Client: My target is the GAT domain of human TOM1-like protein 2: EQIARLRSELDVVRGNTKVMSEMLTEMVPGQEDSSDLELLQELNRTCRAMQQRIVELISRVSNEEVTEELLHVNDDLNNVFLRYERFER

My starting nanobody is: EVQLLESGGGEVQPGGSLRLSCAASGFSIRYLPTHWYRQAPGKQREWVSTIYSSGYTEYAESVKGRFTISRDNAKNTLYLQMSSLRAEDTAVYYCARESLSLGSPLVWGQGTLVTVKP

Predicted complex (target, then binder):
Amino acid sequence: EQIARLRSELDVVRGNTKVMSEMLTEMVPGQEDSSDLELLQELNRTCRAMQQRIVELISRVSNEEVTEELLHVNDDLNNVFLRYERFER
Amino acid sequence: EVQLLESGGGEVQPGGSLRLSCAASGFSIRYLPTHWYRQAPGKQREWVSTIYSSGYTEYAESVKGRFTISRDNAKNTLYLQMSSLRAEDTAVYYCARESLSLGSPLVWGQGTLVTVKP
Repeated sequence: EQIARLRSELDVVRGNTKVMSEMLTEMVPGQEDSSDLELLQELNRTCRAMQQRIVELISRVSNEEVTEELLHVNDDLNNVFLRYERFER
Repeated sequence: EVQLLESGGGEVQPGGSLRLSCAASGFSIRYLPTHWYRQAPGKQREWVSTIYSSGYTEYAESVKGRFTISRDNAKNTLYLQMSSLRAEDTAVYYCARESLSLGSPLVWGQGTLVTVKP
């Protein structure tokens, strides 16, 4: 309900996106260990769930600054999801 | 599945030392903050130390200078080196992995008991 709570939630999404991105940069397909792969898979599930909430909020929020922040976070999520899908190939 | 398994607890005399280990599976400790907590009988669980993915470490004031958190990323194992142990350090020690979602609980191990007795 409060902007502060939303910002805290976005910070979590940004942190998870950063970790997921770092892992995708460092991991070599076919050479990953199970702990790396399991964490990456957990991050993918968590971030996709968070994206659903972000997309819903974009449709409901009227504050321009907040909307721009949500859209930016959503773009970062889509980028990491595309990279994840390529990794799984 | 995420699992954390502590070991290395036992009885020790005041001034003694112990090294606790926490074997992690289901995630790589390299990428997430991991923590040590402890809980003395009848008390709330309290934070002891954190090592961040960068390797930066933090300690509770009560253990600074006596405890050292470390990790071996290749073995996926977190450590707590305890020295100059005191009676008030008696507790069950837990390792924990940072939560991935706001409001979600940490992922905890089963704990290992440290008893400091003369």

How does it sit?

Consultant: Every structure and binding effect here comes from computational prediction, not laboratory measurement. Numbering is sequential along each chain.

The nanobody lays CDR1 and CDR3 against the target's helices. Its Phe27, Tyr31 and Leu32 gather around target Leu39, while its Leu100 rests on target Glu42 and Leu43. Binder Arg30 and Arg97 form salt bridges with target Glu26 and Glu42, respectively.

Client: Where does the first step, p.Ser28Trp with p.Leu100Ile, stand against the start?

Consultant: Far behind in predicted binding, so it is dropped. Binder Ser28 originally hydrogen-bonds to target Asp36, and the variant has no reliable placement. Tryptophan's bulk or isoleucine's branching near the backbone could be responsible.

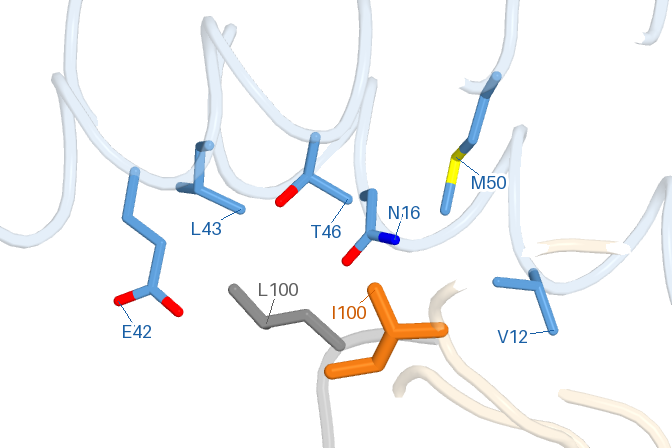
The p.Leu100Ile change, old side chain gray and new orange, with target residues including Asn16, Glu42 and Leu43 in blue. Dashes in these pictures mark polar contacts in a single prediction; the text follows the consensus of the predictions, so the two can differ.

Client: Would p.Gly26Lys with p.Tyr31Phe compromise the hold?

Consultant: Unlikely; the predicted hold tightens slightly, and both are kept. Binder Lys26 lies against target Glu38, which glycine only grazes, bringing positive charge near an acid. Binder Phe31 gives up tyrosine's hydrogen bond to target Glu26 but rests against it, Met23 and Leu39. Either change could supply the gain.

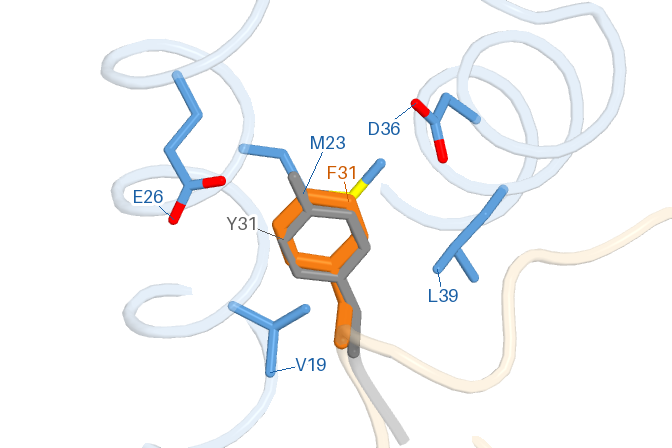
The p.Tyr31Phe change beside target Met23, Glu26 and Leu39.

Client: Is it correct that adding p.Ser28Ala, p.Ser101Gly and p.Leu102Phe outperforms the best design so far?

Consultant: Correct; predicted binding improves, and all three carry forward. Binder Phe102 keeps leucine's contacts with target Glu9, Val12 and Met50 and adds Val13 and Arg53, suggesting a better-filled patch. Binder Ala28 loses serine's hydrogen bonds but still touches target Asp36, while position 101 remains peripheral. This step cannot divide the credit.

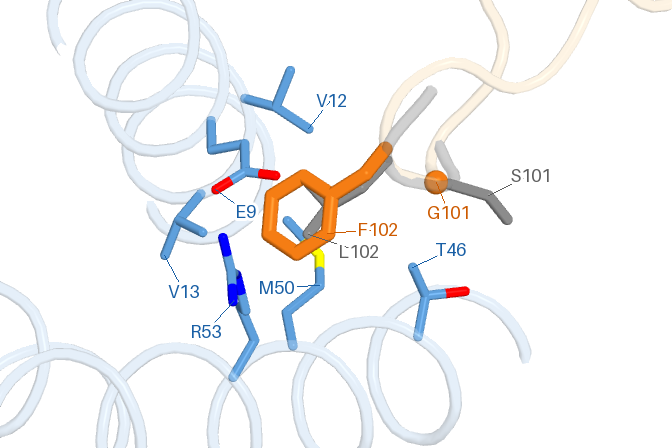
The p.Leu102Phe and p.Ser101Gly changes near target Val12, Val13, Met50 and Arg53.

Client: How does p.Phe27Leu look for binding?

Consultant: Poor; predicted binding deteriorates sharply, so Phe27 stays. Its ring lies on target Leu39, whereas leucine yields no dependable pose. Hydrophobicity alone is apparently insufficient here.

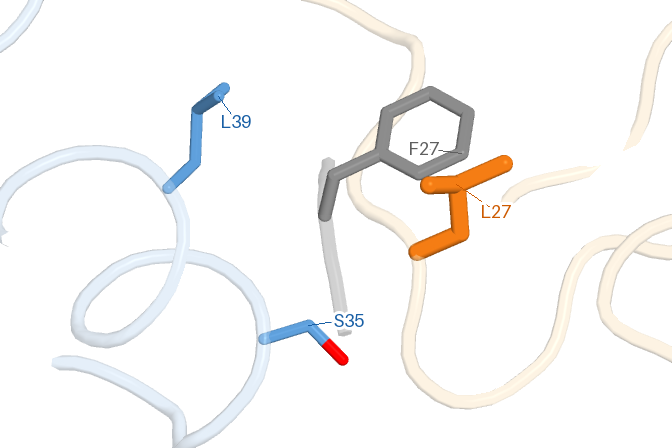
The p.Phe27Leu change beside target Ser35 and Leu39.

Client: True or false: p.Phe102Val changes binding very little.

Consultant: False; modelled binding is far worse, and Phe102 stays. Valine retains target Glu9 and Val12 but loses Val13, Met50 and Arg53, probably because it is too short to span the patch. Binder Leu100 also loses touch with target Thr46.

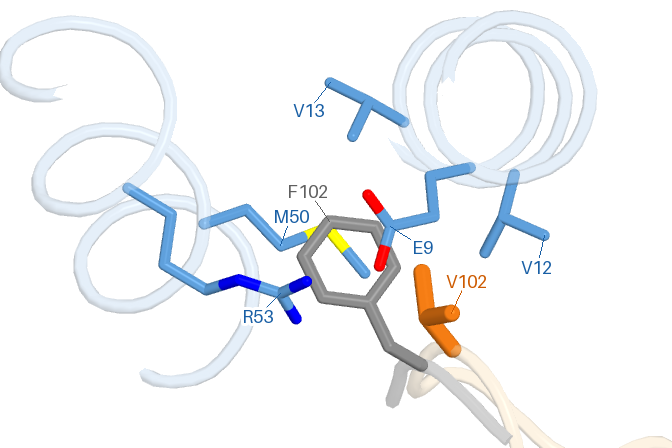
The p.Phe102Val change with target Glu9, Val12, Val13, Met50 and Arg53.

Client: Where does the combination of p.Lys26Gly, p.Phe102Leu and p.Ser104Gly stand?

Consultant: Far behind the best design so far in the predictions, so it is discarded. No trustworthy pose emerges. It removes both the lysine touching target Glu38 and the ring reaching target Val13 and Arg53. These seem likelier causes than losing binder Ser104, which has no steady contact.

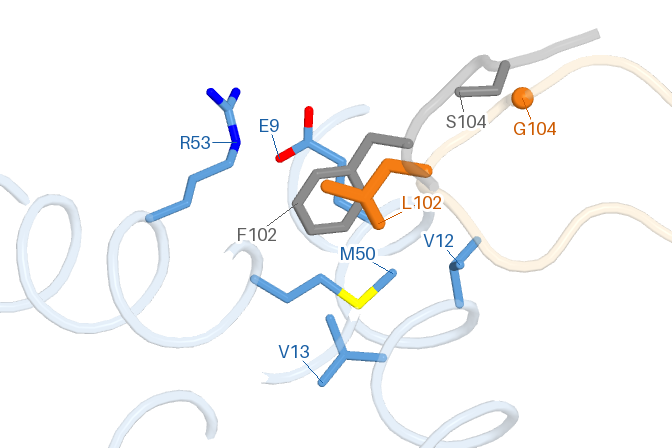
The p.Phe102Leu and p.Ser104Gly changes with target Val12, Val13, Met50 and Arg53.

Client: Would p.Phe31Tyr, p.Thr57Ile and p.Leu100Phe together loosen the hold?

Consultant: Unlikely; the predicted hold stays about the same, and none is adopted. Binder Tyr31 regains its hydrogen bond to target Glu26. Binder Phe100 keeps the backbone bond to target Asn16 and adds Leu39, while position 57 stays off the interface. However, binder Arg30 loses its bridge to target Glu26, and binder Phe102 loses target Arg53, so gains and losses may cancel.

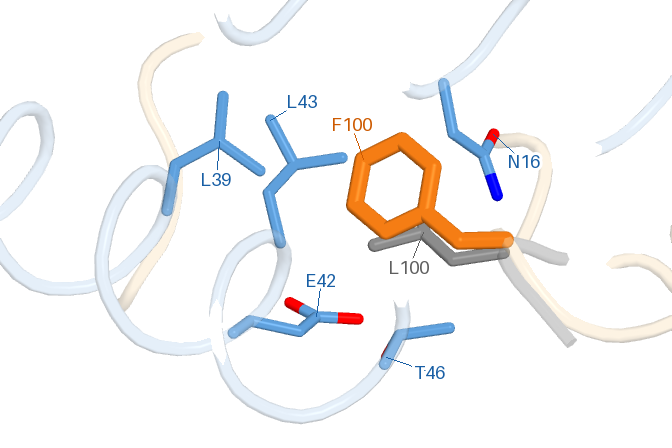
The p.Leu100Phe change among target Asn16, Leu39, Glu42, Leu43 and Thr46.

Client: Is it correct that p.Lys26Gly with p.Phe31Trp outperforms the best design so far?

Consultant: Incorrect; it is predicted to do far worse and is set aside. Binder Trp31 keeps phenylalanine's contacts and adds a hydrogen bond to target Asp36. But binder Gly26 no longer reaches target Glu38, binder Phe27 leaves target Leu39, and binder Ala28 and Arg30 lose target Asp36. CDR1 seems less well seated, though this pair alone cannot show which change is responsible.

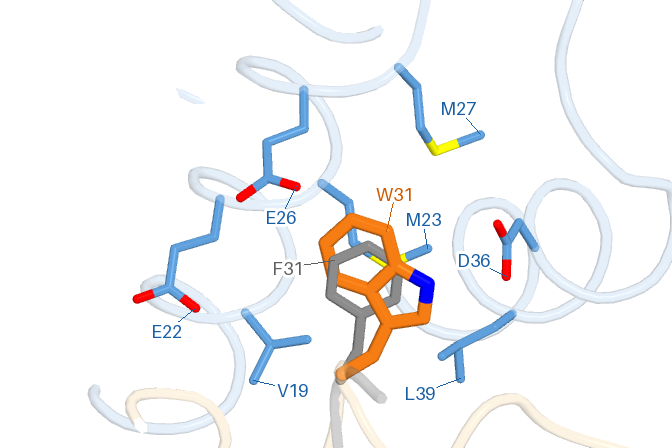
The p.Phe31Trp change near target Met23, Glu26, Asp36 and Leu39.

Client: How do p.Ala28His, p.Phe31Val and p.Arg97Ser look together?

Consultant: Poor; computed binding falls steeply, and none is kept. The nanobody adopts a different pose, with its Val31 against target Val55 and Ile58, and its His28 and Ser97 without steady partners. Losing both the ring on target Leu39 and the bridge to target Glu42 plausibly undermines the original placement.

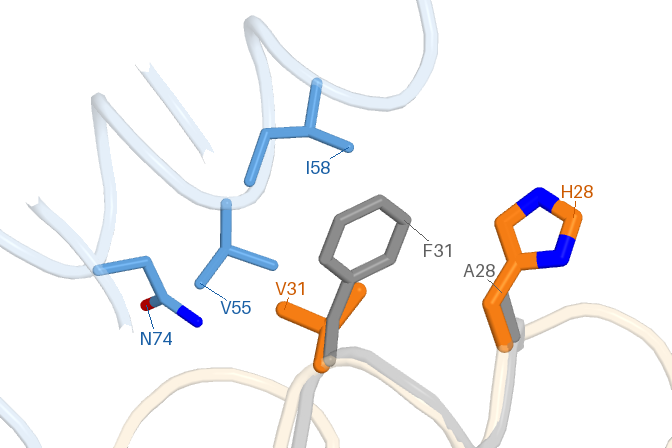
The p.Phe31Val and p.Ala28His changes, old binder overlaid on the new pose, with target Val55, Ile58 and Asn74.

Client: True or false: p.Lys26His with p.Phe27Asn makes little difference.

Consultant: False; expected binding is much weaker, so both are dropped. The original residues touch target Glu38 and Leu39, and the variant cannot be placed confidently. Polar asparagine should suit Leu39 poorly, consistent with the earlier loss of this ring, though histidine may contribute.

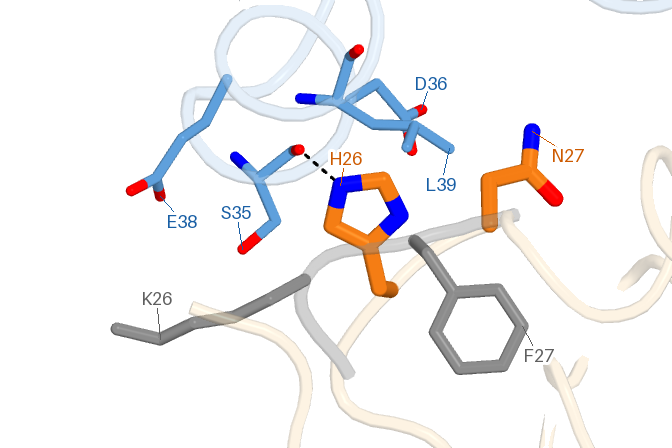
The p.Lys26His and p.Phe27Asn changes, old binder overlaid on the new pose, with target Glu38 and Leu39.

Client: Where do p.Ala28Met, p.Leu100Ser and p.Phe102His leave the design?

Consultant: Far behind in predicted binding, and none carries forward. The pose is uncertain, so I can only infer why. Serine removes the hydrophobic bulk against target Leu43, histidine brings polarity to target Val12 and Met50, and methionine may crowd target Asp36.

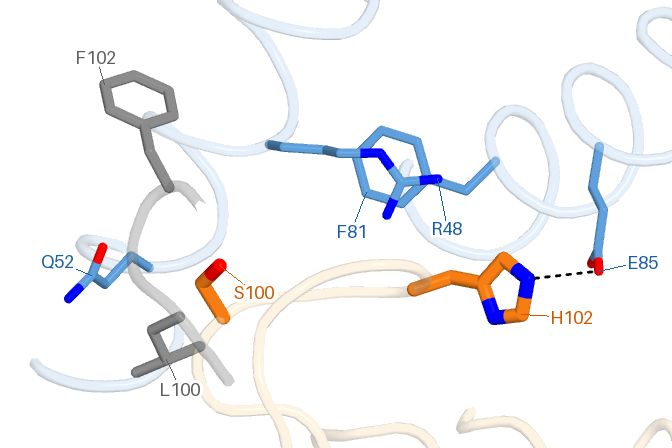
The p.Phe102His and p.Leu100Ser changes, old binder overlaid on the new pose, with target Arg48, Gln52, Phe81 and Glu85.

Client: Would p.Lys26Asn, p.Ala28His and p.Arg30Tyr compromise the hold?

Consultant: Yes, severely in the prediction, so they are rejected. No convincing pose remains. Tyrosine cannot replace arginine's salt bridges to target Glu26 and Asp36, and the lysine beside target Glu38 goes too. Removing two positive charges probably suits this acidic surface badly, although histidine's share is unknown.

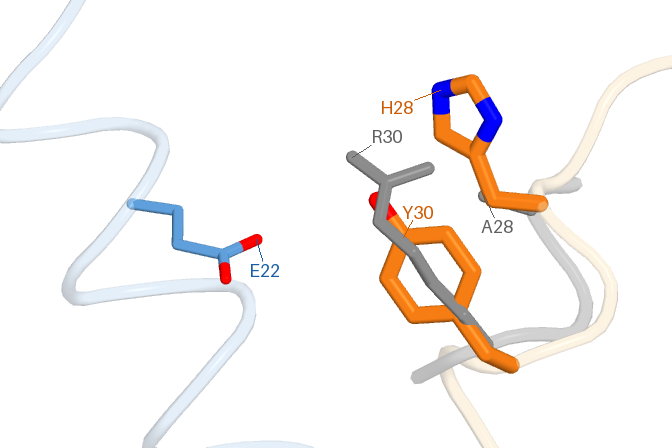
The p.Arg30Tyr and p.Ala28His changes, old binder overlaid on the new pose, with target Glu22.

Client: Is it correct that p.Phe31Trp alone outperforms the best design so far?

Consultant: Correct; modelled binding improves, and it is kept. The larger ring retains target Met23, Glu26 and Leu39, reaches Glu22, and offers Asp36 a hydrogen bond that phenylalanine's ring cannot. This points to the removal of binder Lys26 as the cost in the earlier pairing with tryptophan.

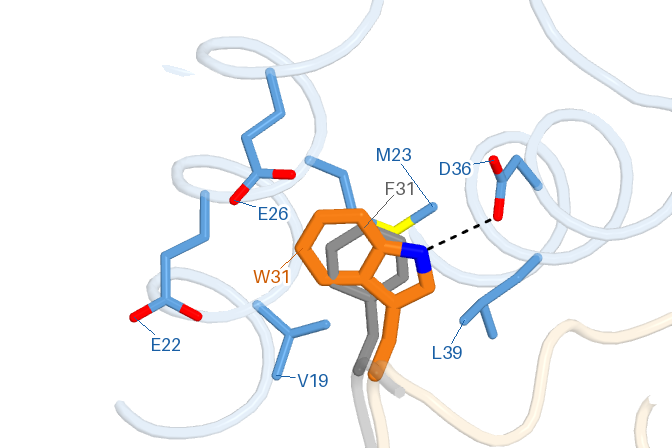
The p.Phe31Trp change among target Glu22, Met23, Glu26, Asp36 and Leu39.

Client: How does p.Ala28Gln look?

Consultant: Unremarkable; predicted binding is about level, so Ala28 stays. Glutamine hydrogen-bonds to target Asp36 but gives up alanine's backbone bond to target Ser35. Binder Arg30, Arg97 and Phe27 also lose target Asp36, Glu42 and Leu39, respectively. New contacts, including a backbone bond from binder Gly101 to target Asn16, may compensate.

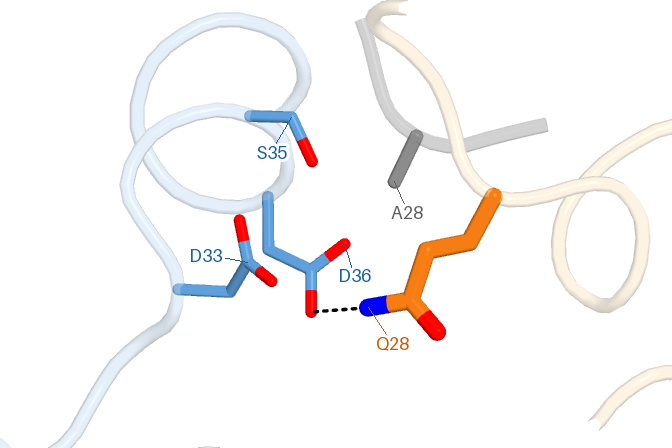
The p.Ala28Gln change beside target Asp33, Ser35 and Asp36.

Client: True or false: p.Ser53Pro, p.Pro105Gly and p.Leu106Phe together leave binding unchanged.

Consultant: False, narrowly; predicted binding improves slightly, and all three are kept. None of these positions steadily touches the target before or after, so contacts do not explain the gain.

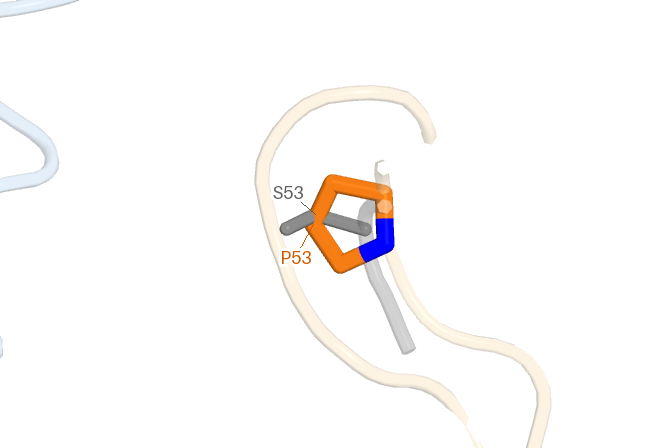
The p.Ser53Pro change, with no target residue close enough to draw.

Client: Where does the variant with p.Lys26Gly, p.Ser54Asp and p.Ser99Ile stand?

Consultant: Far behind in computed binding, so it is dropped. It has no reliable pose. Beforehand, binder Ser54 has no steady contact and binder Ser99 only brushes target Glu42. Losing the lysine against target Glu38 is again a suspect, though it is not isolated here.

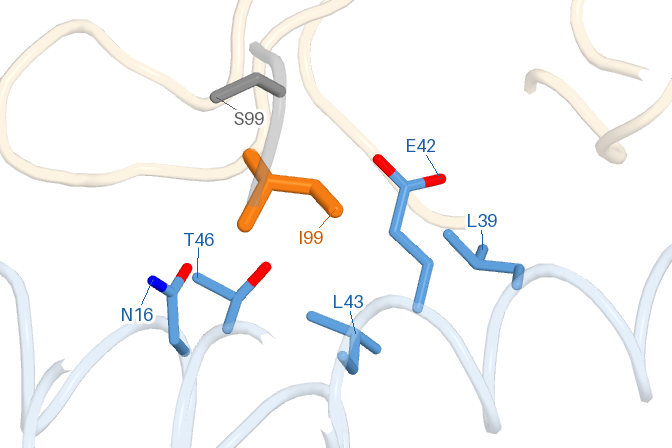
The p.Ser99Ile change, old binder overlaid on the new pose, with target Asn16, Leu39 and Glu42.

Client: Which design is best overall?

Consultant: This one, with a confidently modelled interface and far better predicted binding than the start: EVQLLESGGGEVQPGGSLRLSCAASKFAIRWLPTHWYRQAPGKQREWVSTIYPSGYTEYAESVKGRFTISRDNAKNTLYLQMSSLRAEDTAVYYCARESLGFGSGFVWGQGTLVTVKP

It carries p.Gly26Lys, p.Ser28Ala, p.Tyr31Trp, p.Ser53Pro, p.Ser101Gly, p.Leu102Phe, p.Pro105Gly and p.Leu106Phe.

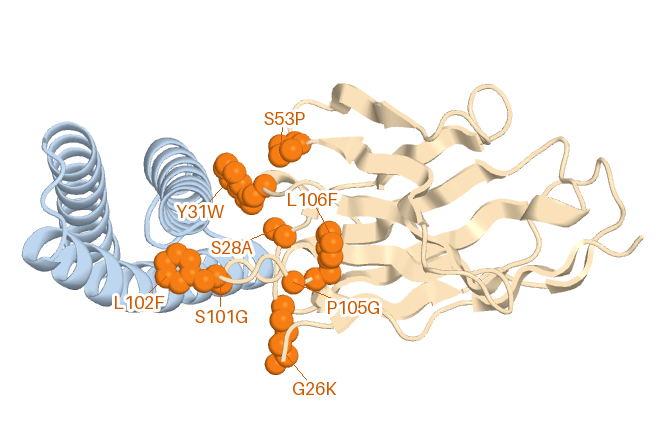
The final complex, target pale blue and binder pale orange, with side chains that differ from the start as orange spheres.

Client: What does this target want from a binder?

Consultant: The predictions favor aromatic rings on its hydrophobic patches and positive charges beside its acids. In CDR1, that means Phe27 on target Leu39 and Trp31 spanning target Met23 and Leu39 while bonding to Asp36. In CDR3, it means Phe102 across target Val12, Val13 and Met50, and Leu100 against target Leu43, where phenylalanine also seems tolerated. Binder Lys26, Arg30 and Arg97 complement the surrounding acids, and binder position 28 accepts alanine or glutamine.

The clearest things to avoid are leucine at binder position 27, valine at 102 and a return to glycine at 26. Replacing either arginine, or putting tryptophan, histidine or methionine at 28, also looks unfavorable, though that evidence comes only from combined changes.